The target is the DUF3052 domain-containing protein from Corynebacterium.

Target sequence: MSTSGEERGRFDAKKCTVDVKILCMTSTTSSEGTQRVTGFAAKLGIEEGQIALELGWDEDCDSTISESIEDVLGEDFLEEETDELCDLVLLWWRAEDGDLVDGLVDATRPLGDSGRIWLLTPGAGKPGNLEPGEISESAQLAGLVQTKAERLGEWQGSCLVARGYTKKP

Starting binder: GSEEEEEILRDVERFMRQTLQQALNLGMSTDQIREVYHIVQEKVIRQLKEDLGVTDKKVLKRAYKIMRRVLREILKEKAQ

Computed backbone of the complex, before any changes:
Amino acid sequence: MSTSGEERGRFDAKKCTVDVKILCMTSTTSSEGTQRVTGFAAKLGIEEGQIALELGWDEDCDSTISESIEDVLGEDFLEEETDELCDLVLLWWRAEDGDLVDGLVDATRPLGDSGRIWLLTPGAGKPGNLEPGEISESAQLAGLVQTKAERLGEWQGSCLVARGYTKKP
Amino acid sequence: GSEEEEEILRDVERFMRQTLQQALNLGMSTDQIREVYHIVQEKVIRQLKEDLGVTDKKVLKRAYKIMRRVLREILKEKAQ
């Protein structure tokens, strides 16, 4: 489709090129990232073959958490337009994103019968932090019960399941 | 339009794959490959926003997801 307006430019790989050989010989920054990546999936109870959806993503999200999850799943998070029911909904939420009850209700819709929501919020003292009482109260109003909490780097996670949830043997 | 965004995303995928393949071919460790990935990811996202005017969160999320997929595929290849 042609237009009379100006076209958006093309991706210029040269602007993003790094000298990989130099980085290979001079890398000095790897230790801290490695520690966090290996622990996140275990804390979140991720298992290969689970079907997962990521909601509420924005640039402030910790990419290493999502990377860790996908590494264990063996595939990408589903597209948000999916019709599949999920074992996991990963919901990123900041206080400024609005009413948490509404966010949780939306996150419950794609959730399968035995699924769980991991609600990820900024950690204590960070912009957008939500207090634990607000999280548990909002979960209750959305028909959910918090079963676990985990520290995930500068984020905190709250595991939420539907009332009457029964862990499958 | 959305055709332009799809071309940008294909270029990003190709570029990230070429970069990480080079790292793999040099025998870099998993940690080193992740370091290269995060450096390049930051540069790519900055160009999309600042030079190409990509501000739609859906498009940015797709770019992040595509790059994560490439990283995972390269690391699987390394493990073989």

All structures and binding outcomes here are predictions, with no experimental measurements behind them.

## Variant 1: Q22E

With Q22E, the modelled complex seems just as tightly bound. Glutamine and glutamate both rest against target V20, suggesting that this contact is indifferent to the added charge. The starting design remains the baseline.

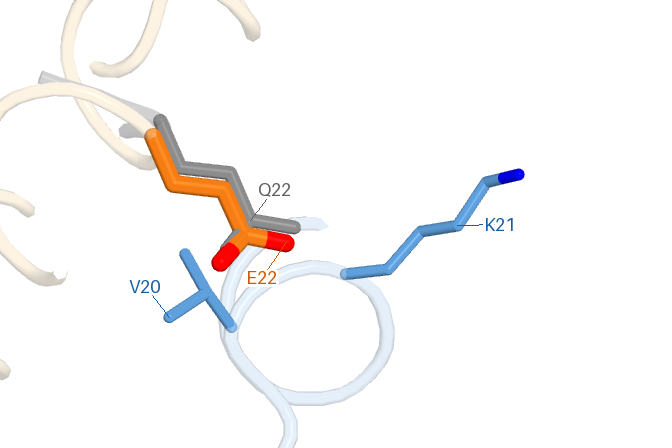
Q22E beside target V20 and K21, with the old side chain in gray, the new one in orange and target residues in blue. The close-ups each come from a single predicted structure, whose polar contacts are dashed; the description keeps to bonds found in a majority of the models.

## Variant 2: K65R

K65R is expected to improve binding. In binder helix 3, arginine keeps lysine's salt bridge to target E79 and hydrogen bond to the F77 backbone, but drops the bond to L78. Binder R72 also trades a hydrogen bond to the target G74 backbone for a salt bridge to E70, so the benefit may be indirect. K65R joins the baseline.

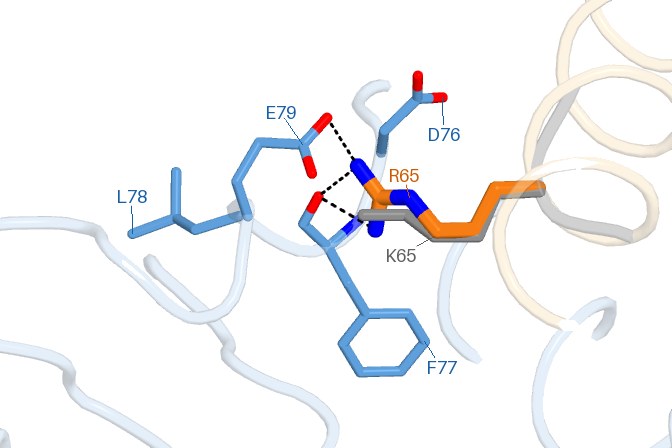
K65R with target D76, F77, L78 and E79.

## Variant 3: E5D/Y37F

For E5D/Y37F, the model expects binding to rise. In binder helix 1, D5 forms a salt bridge to target R8, which E5 makes in the starting design but not in the current baseline. Binder position 37 only grazes target E67, with or without its hydroxyl. Neither replacement can be credited alone, and both carry forward.

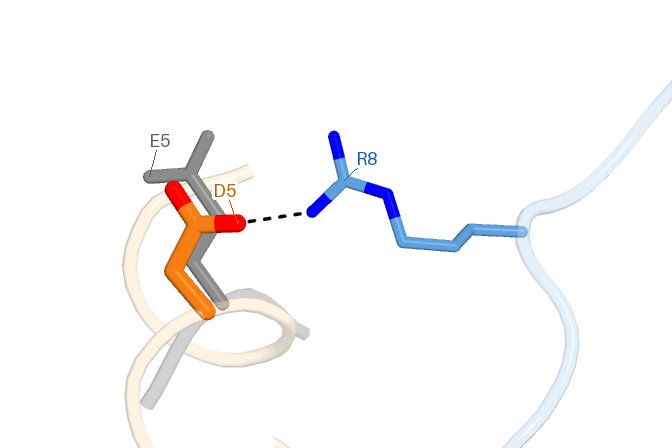
E5D beside target R8.

## Variant 4: Q41A

With Q41A, the predicted complex seems more loosely bound. Q41 in binder helix 2 brushes target S63, whereas alanine has no stable partner. Binder L60 and K61 also lose contact with target E59 and E54, respectively, although other contacts form. Glutamine may help seat the helices, but the contacts give no clear explanation. The baseline keeps Q41.

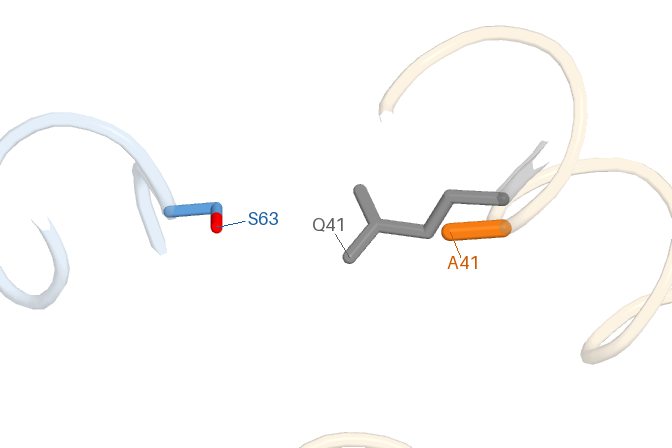
Q41A near target S63.

## Variant 5: Q47F

Q47F is expected to leave binding as is. The ring keeps glutamine's contacts with target F11, D12 and C16 and reaches K15, but cannot hydrogen-bond to the D12 backbone. Extra nonpolar contact may offset that loss. Q47 stays.

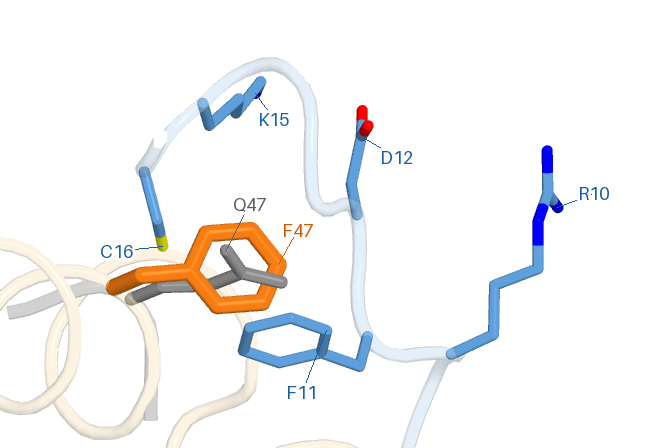
Q47F among target R10, F11, D12, K15 and C16.

## Variant 6: R68M

For R68M, the model expects binding to fall sharply. R68 in binder helix 3 lies along target S66 and E67 and forms a salt bridge to E70. Methionine retains only the E67 contact, and binder H38 loses its hydrogen bond to that same residue. A long neutral chain appears to be a poor substitute for arginine on this acidic patch. The baseline keeps R68.

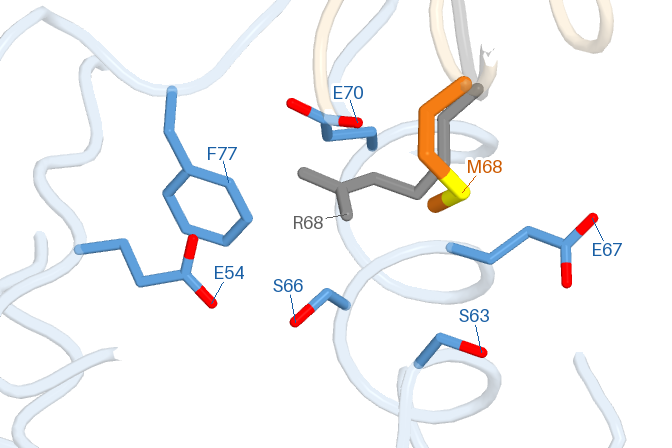
R68M with target E54, S63, S66, E67, E70 and F77.

## Variant 7: F15Y

With F15Y, the computed complex seems as tightly bound as before. Tyrosine still covers target F11, A13 and C16, giving up T17 while adding a hydrogen bond to the C16 backbone. The exchange appears even and is not adopted.

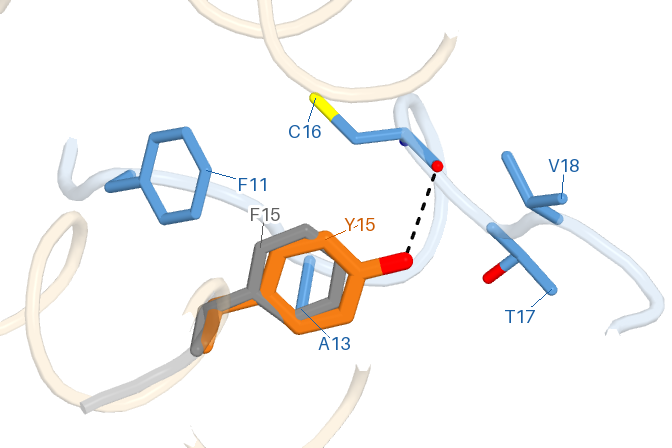
F15Y against target F11, A13, C16, T17 and V18.

## Variant 8: K49R/R68Y

K49R/R68Y is expected to weaken binding greatly. Binder R49 preserves the salt bridge to target E59, though with less packing. Binder Y68 touches target S63 and E67 but loses the bridge to E70. The parallel with R68M points to position 68, although this pair cannot separate the effects. Neither replacement is kept.

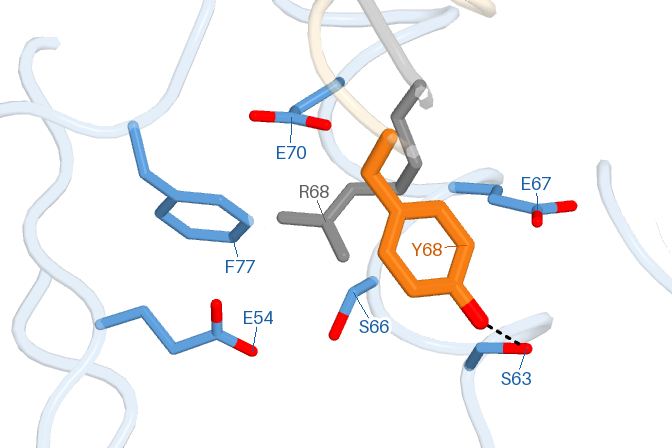
R68Y with target E54, S63, S66, E67, E70 and F77.

## Variant 9: M28Q

For M28Q, the model expects binding to hold. In the loop between binder helices 1 and 2, either side chain meets target C24, so similar length may be enough despite the greater polarity. M28 stays.

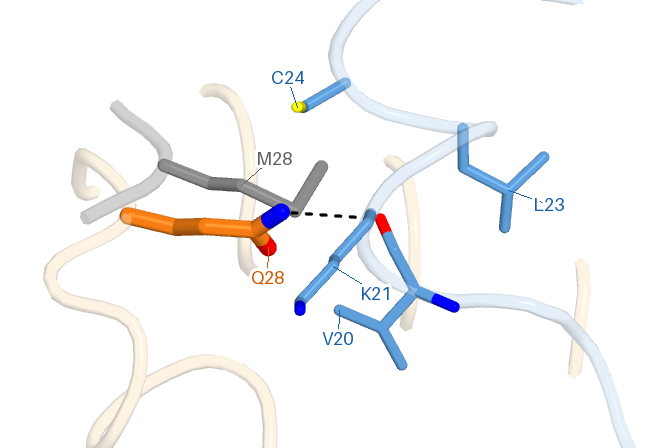
M28Q near target V20, K21, L23 and C24.

## Variant 10: Y64L

With Y64L, the modelled complex seems no tighter or looser. Leucine in binder helix 3 keeps the contact with target W57 and loses the one with S63. An aliphatic side chain apparently covers the tryptophan well enough. The baseline retains Y64.

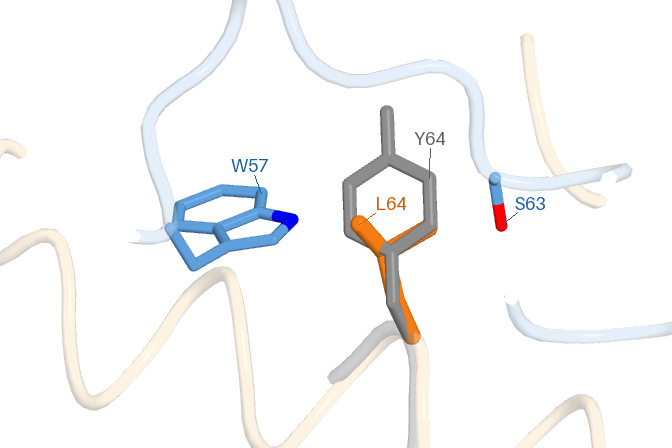
Y64L beside target W57 and S63.

## Variant 11: Q32A

Q32A is expected to leave binding about the same. Glutamine in binder helix 2 leans on target S27, which alanine scarcely reaches, suggesting that this contact contributes little. The replacement is set aside.

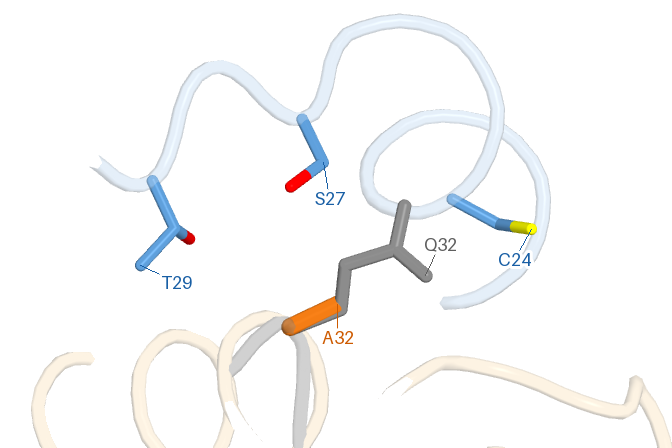
Q32A with target C24, S27 and T29.

## Variant 12: R65Q

For R65Q, the model expects binding to rise. Glutamine gives up the salt bridge to target E79, keeps the hydrogen bond to the F77 backbone and settles against D76. Since lysine and arginine both make that bridge, polar fit seems to matter more here than positive charge. Q65 enters the baseline.

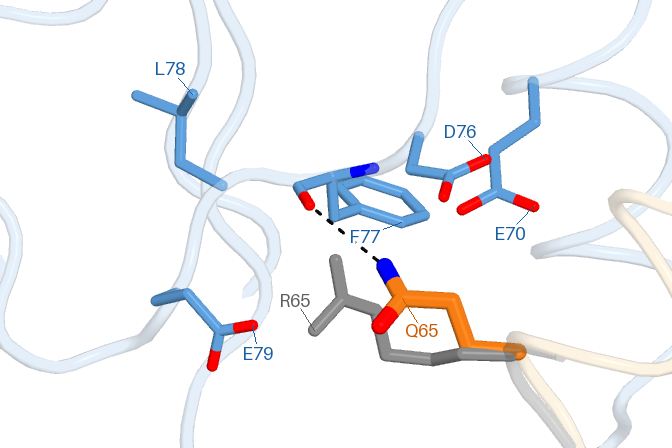
R65Q with target E70, D76, F77, L78 and E79.

## Variant 13: D5E

With D5E, the predicted complex seems just as tightly bound. Both acids form a salt bridge to target R8, so their length seems unimportant. This hints that Y37F contributed to the earlier paired gain, though binder position 65 has since changed. D5 stays.

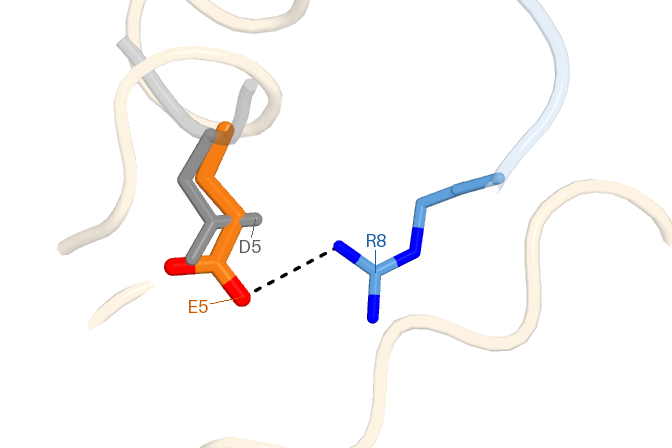
D5E beside target R8.

## Variant 14: Q22Y/K43I

Q22Y/K43I is expected to make little difference to binding. Binder Y22 meets target V20 as glutamine does. In helix 2, the shorter I43 retains target C16 but loses V18. Both replacements may be neutral, or their effects may cancel. Neither carries forward.

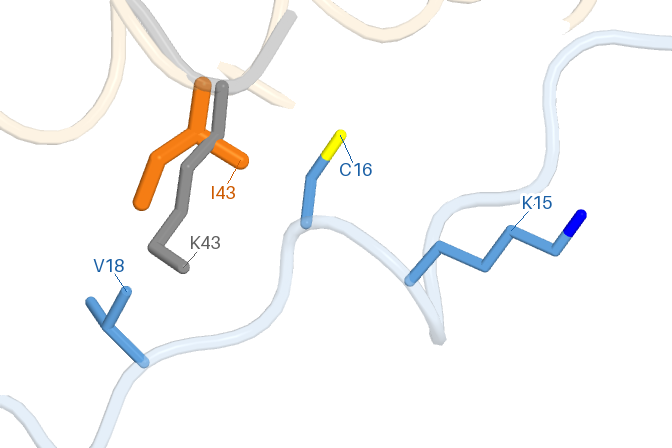
K43I near target K15, C16 and V18.

## Variant 15: I39L

For I39L, the model expects binding to hold steady. Moving the branch point shifts this helix 2 side chain from target L23 to V18, apparently exchanging one hydrophobic contact for a comparable one. The baseline keeps I39.

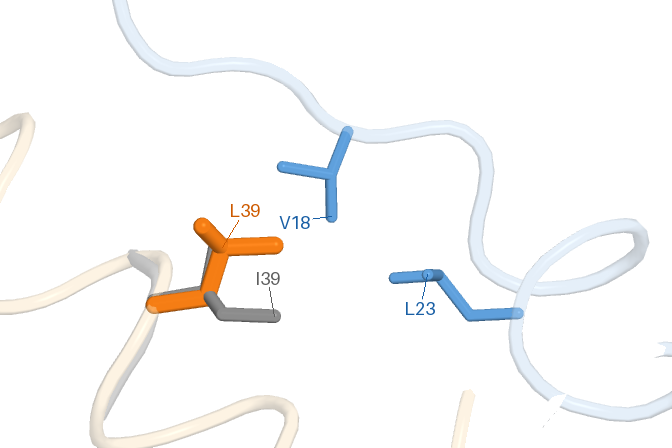
I39L with target V18 and L23.

## Variant 16: F15H

With F15H, the computed complex seems about as firmly bound. Histidine preserves the contacts with target F11, A13, C16 and T17 and adds a hydrogen bond to the C16 backbone. As with tyrosine, that bond brings no predicted gain, perhaps because burying a polar group has its own cost. F15 stays.

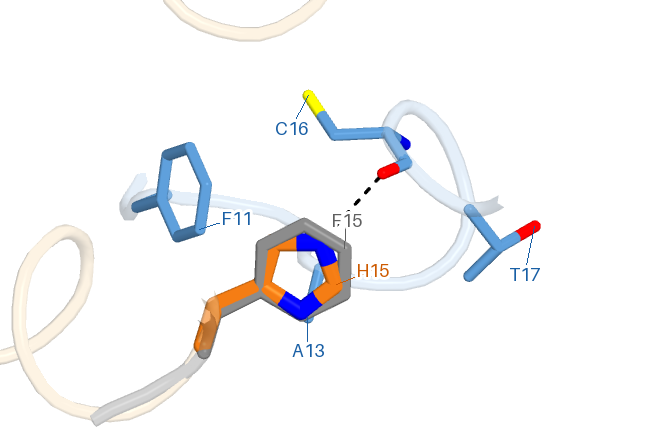
F15H against target F11, A13, C16 and T17.

## Variant 17: V54I

V54I is expected to leave binding unchanged. Valine, in the loop before binder helix 3, sits against target R8, while the larger isoleucine only skims it. The added bulk finds no new partner, and V54 stays.

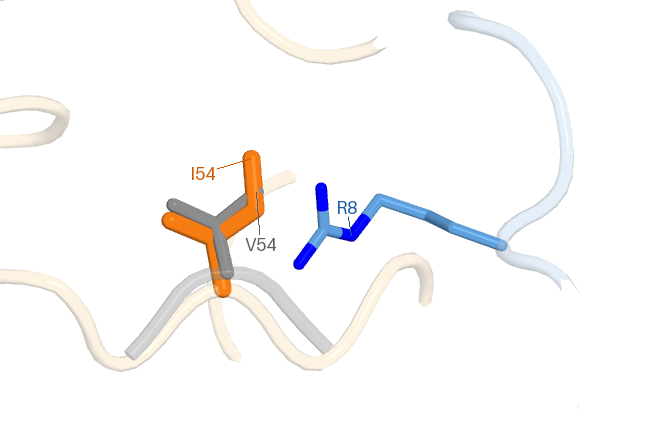
V54I near target R8.

## What the predictions favor

The best design is variant 12, which carries E5D/Y37F/K65Q relative to the start. It is predicted to bind far better than the starting binder, and its interface is modelled with confidence.

Final binder: GSEEDEEILRDVERFMRQTLQQALNLGMSTDQIREVFHIVQEKVIRQLKEDLGVTDKKVLKRAYQIMRRVLREILKEKAQ

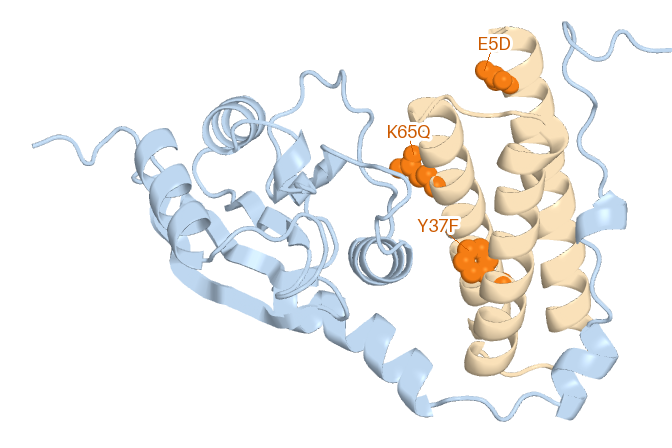
The whole final complex, with the target in pale blue, the binder in pale orange and side chains that differ from the start as orange spheres.

The predictions most clearly favor arginine at binder position 68, facing target S66, E67 and E70. Binder R34, K49, K57, K61, R69 and R72 also pair with the target's acidic residues, though none is tested alone. Positive charge is not preferred everywhere: at position 65, where every residue tried bonds to the target F77 backbone, glutamine does best. Position 41 favors glutamine over alanine, position 5 accepts either acid opposite target R8, and F37 is worth keeping although its own effect is unresolved.

On the target's nonpolar surfaces, the model accepts any of the tested rings at binder position 15, isoleucine or leucine at 39, and tyrosine or leucine at 64. The replacements tried at 22, 28, 32, 43, 47 and 54 are tolerated without predicted benefit. The changes to avoid are trimming binder Q41 to alanine and, above all, exchanging R68 for an uncharged side chain.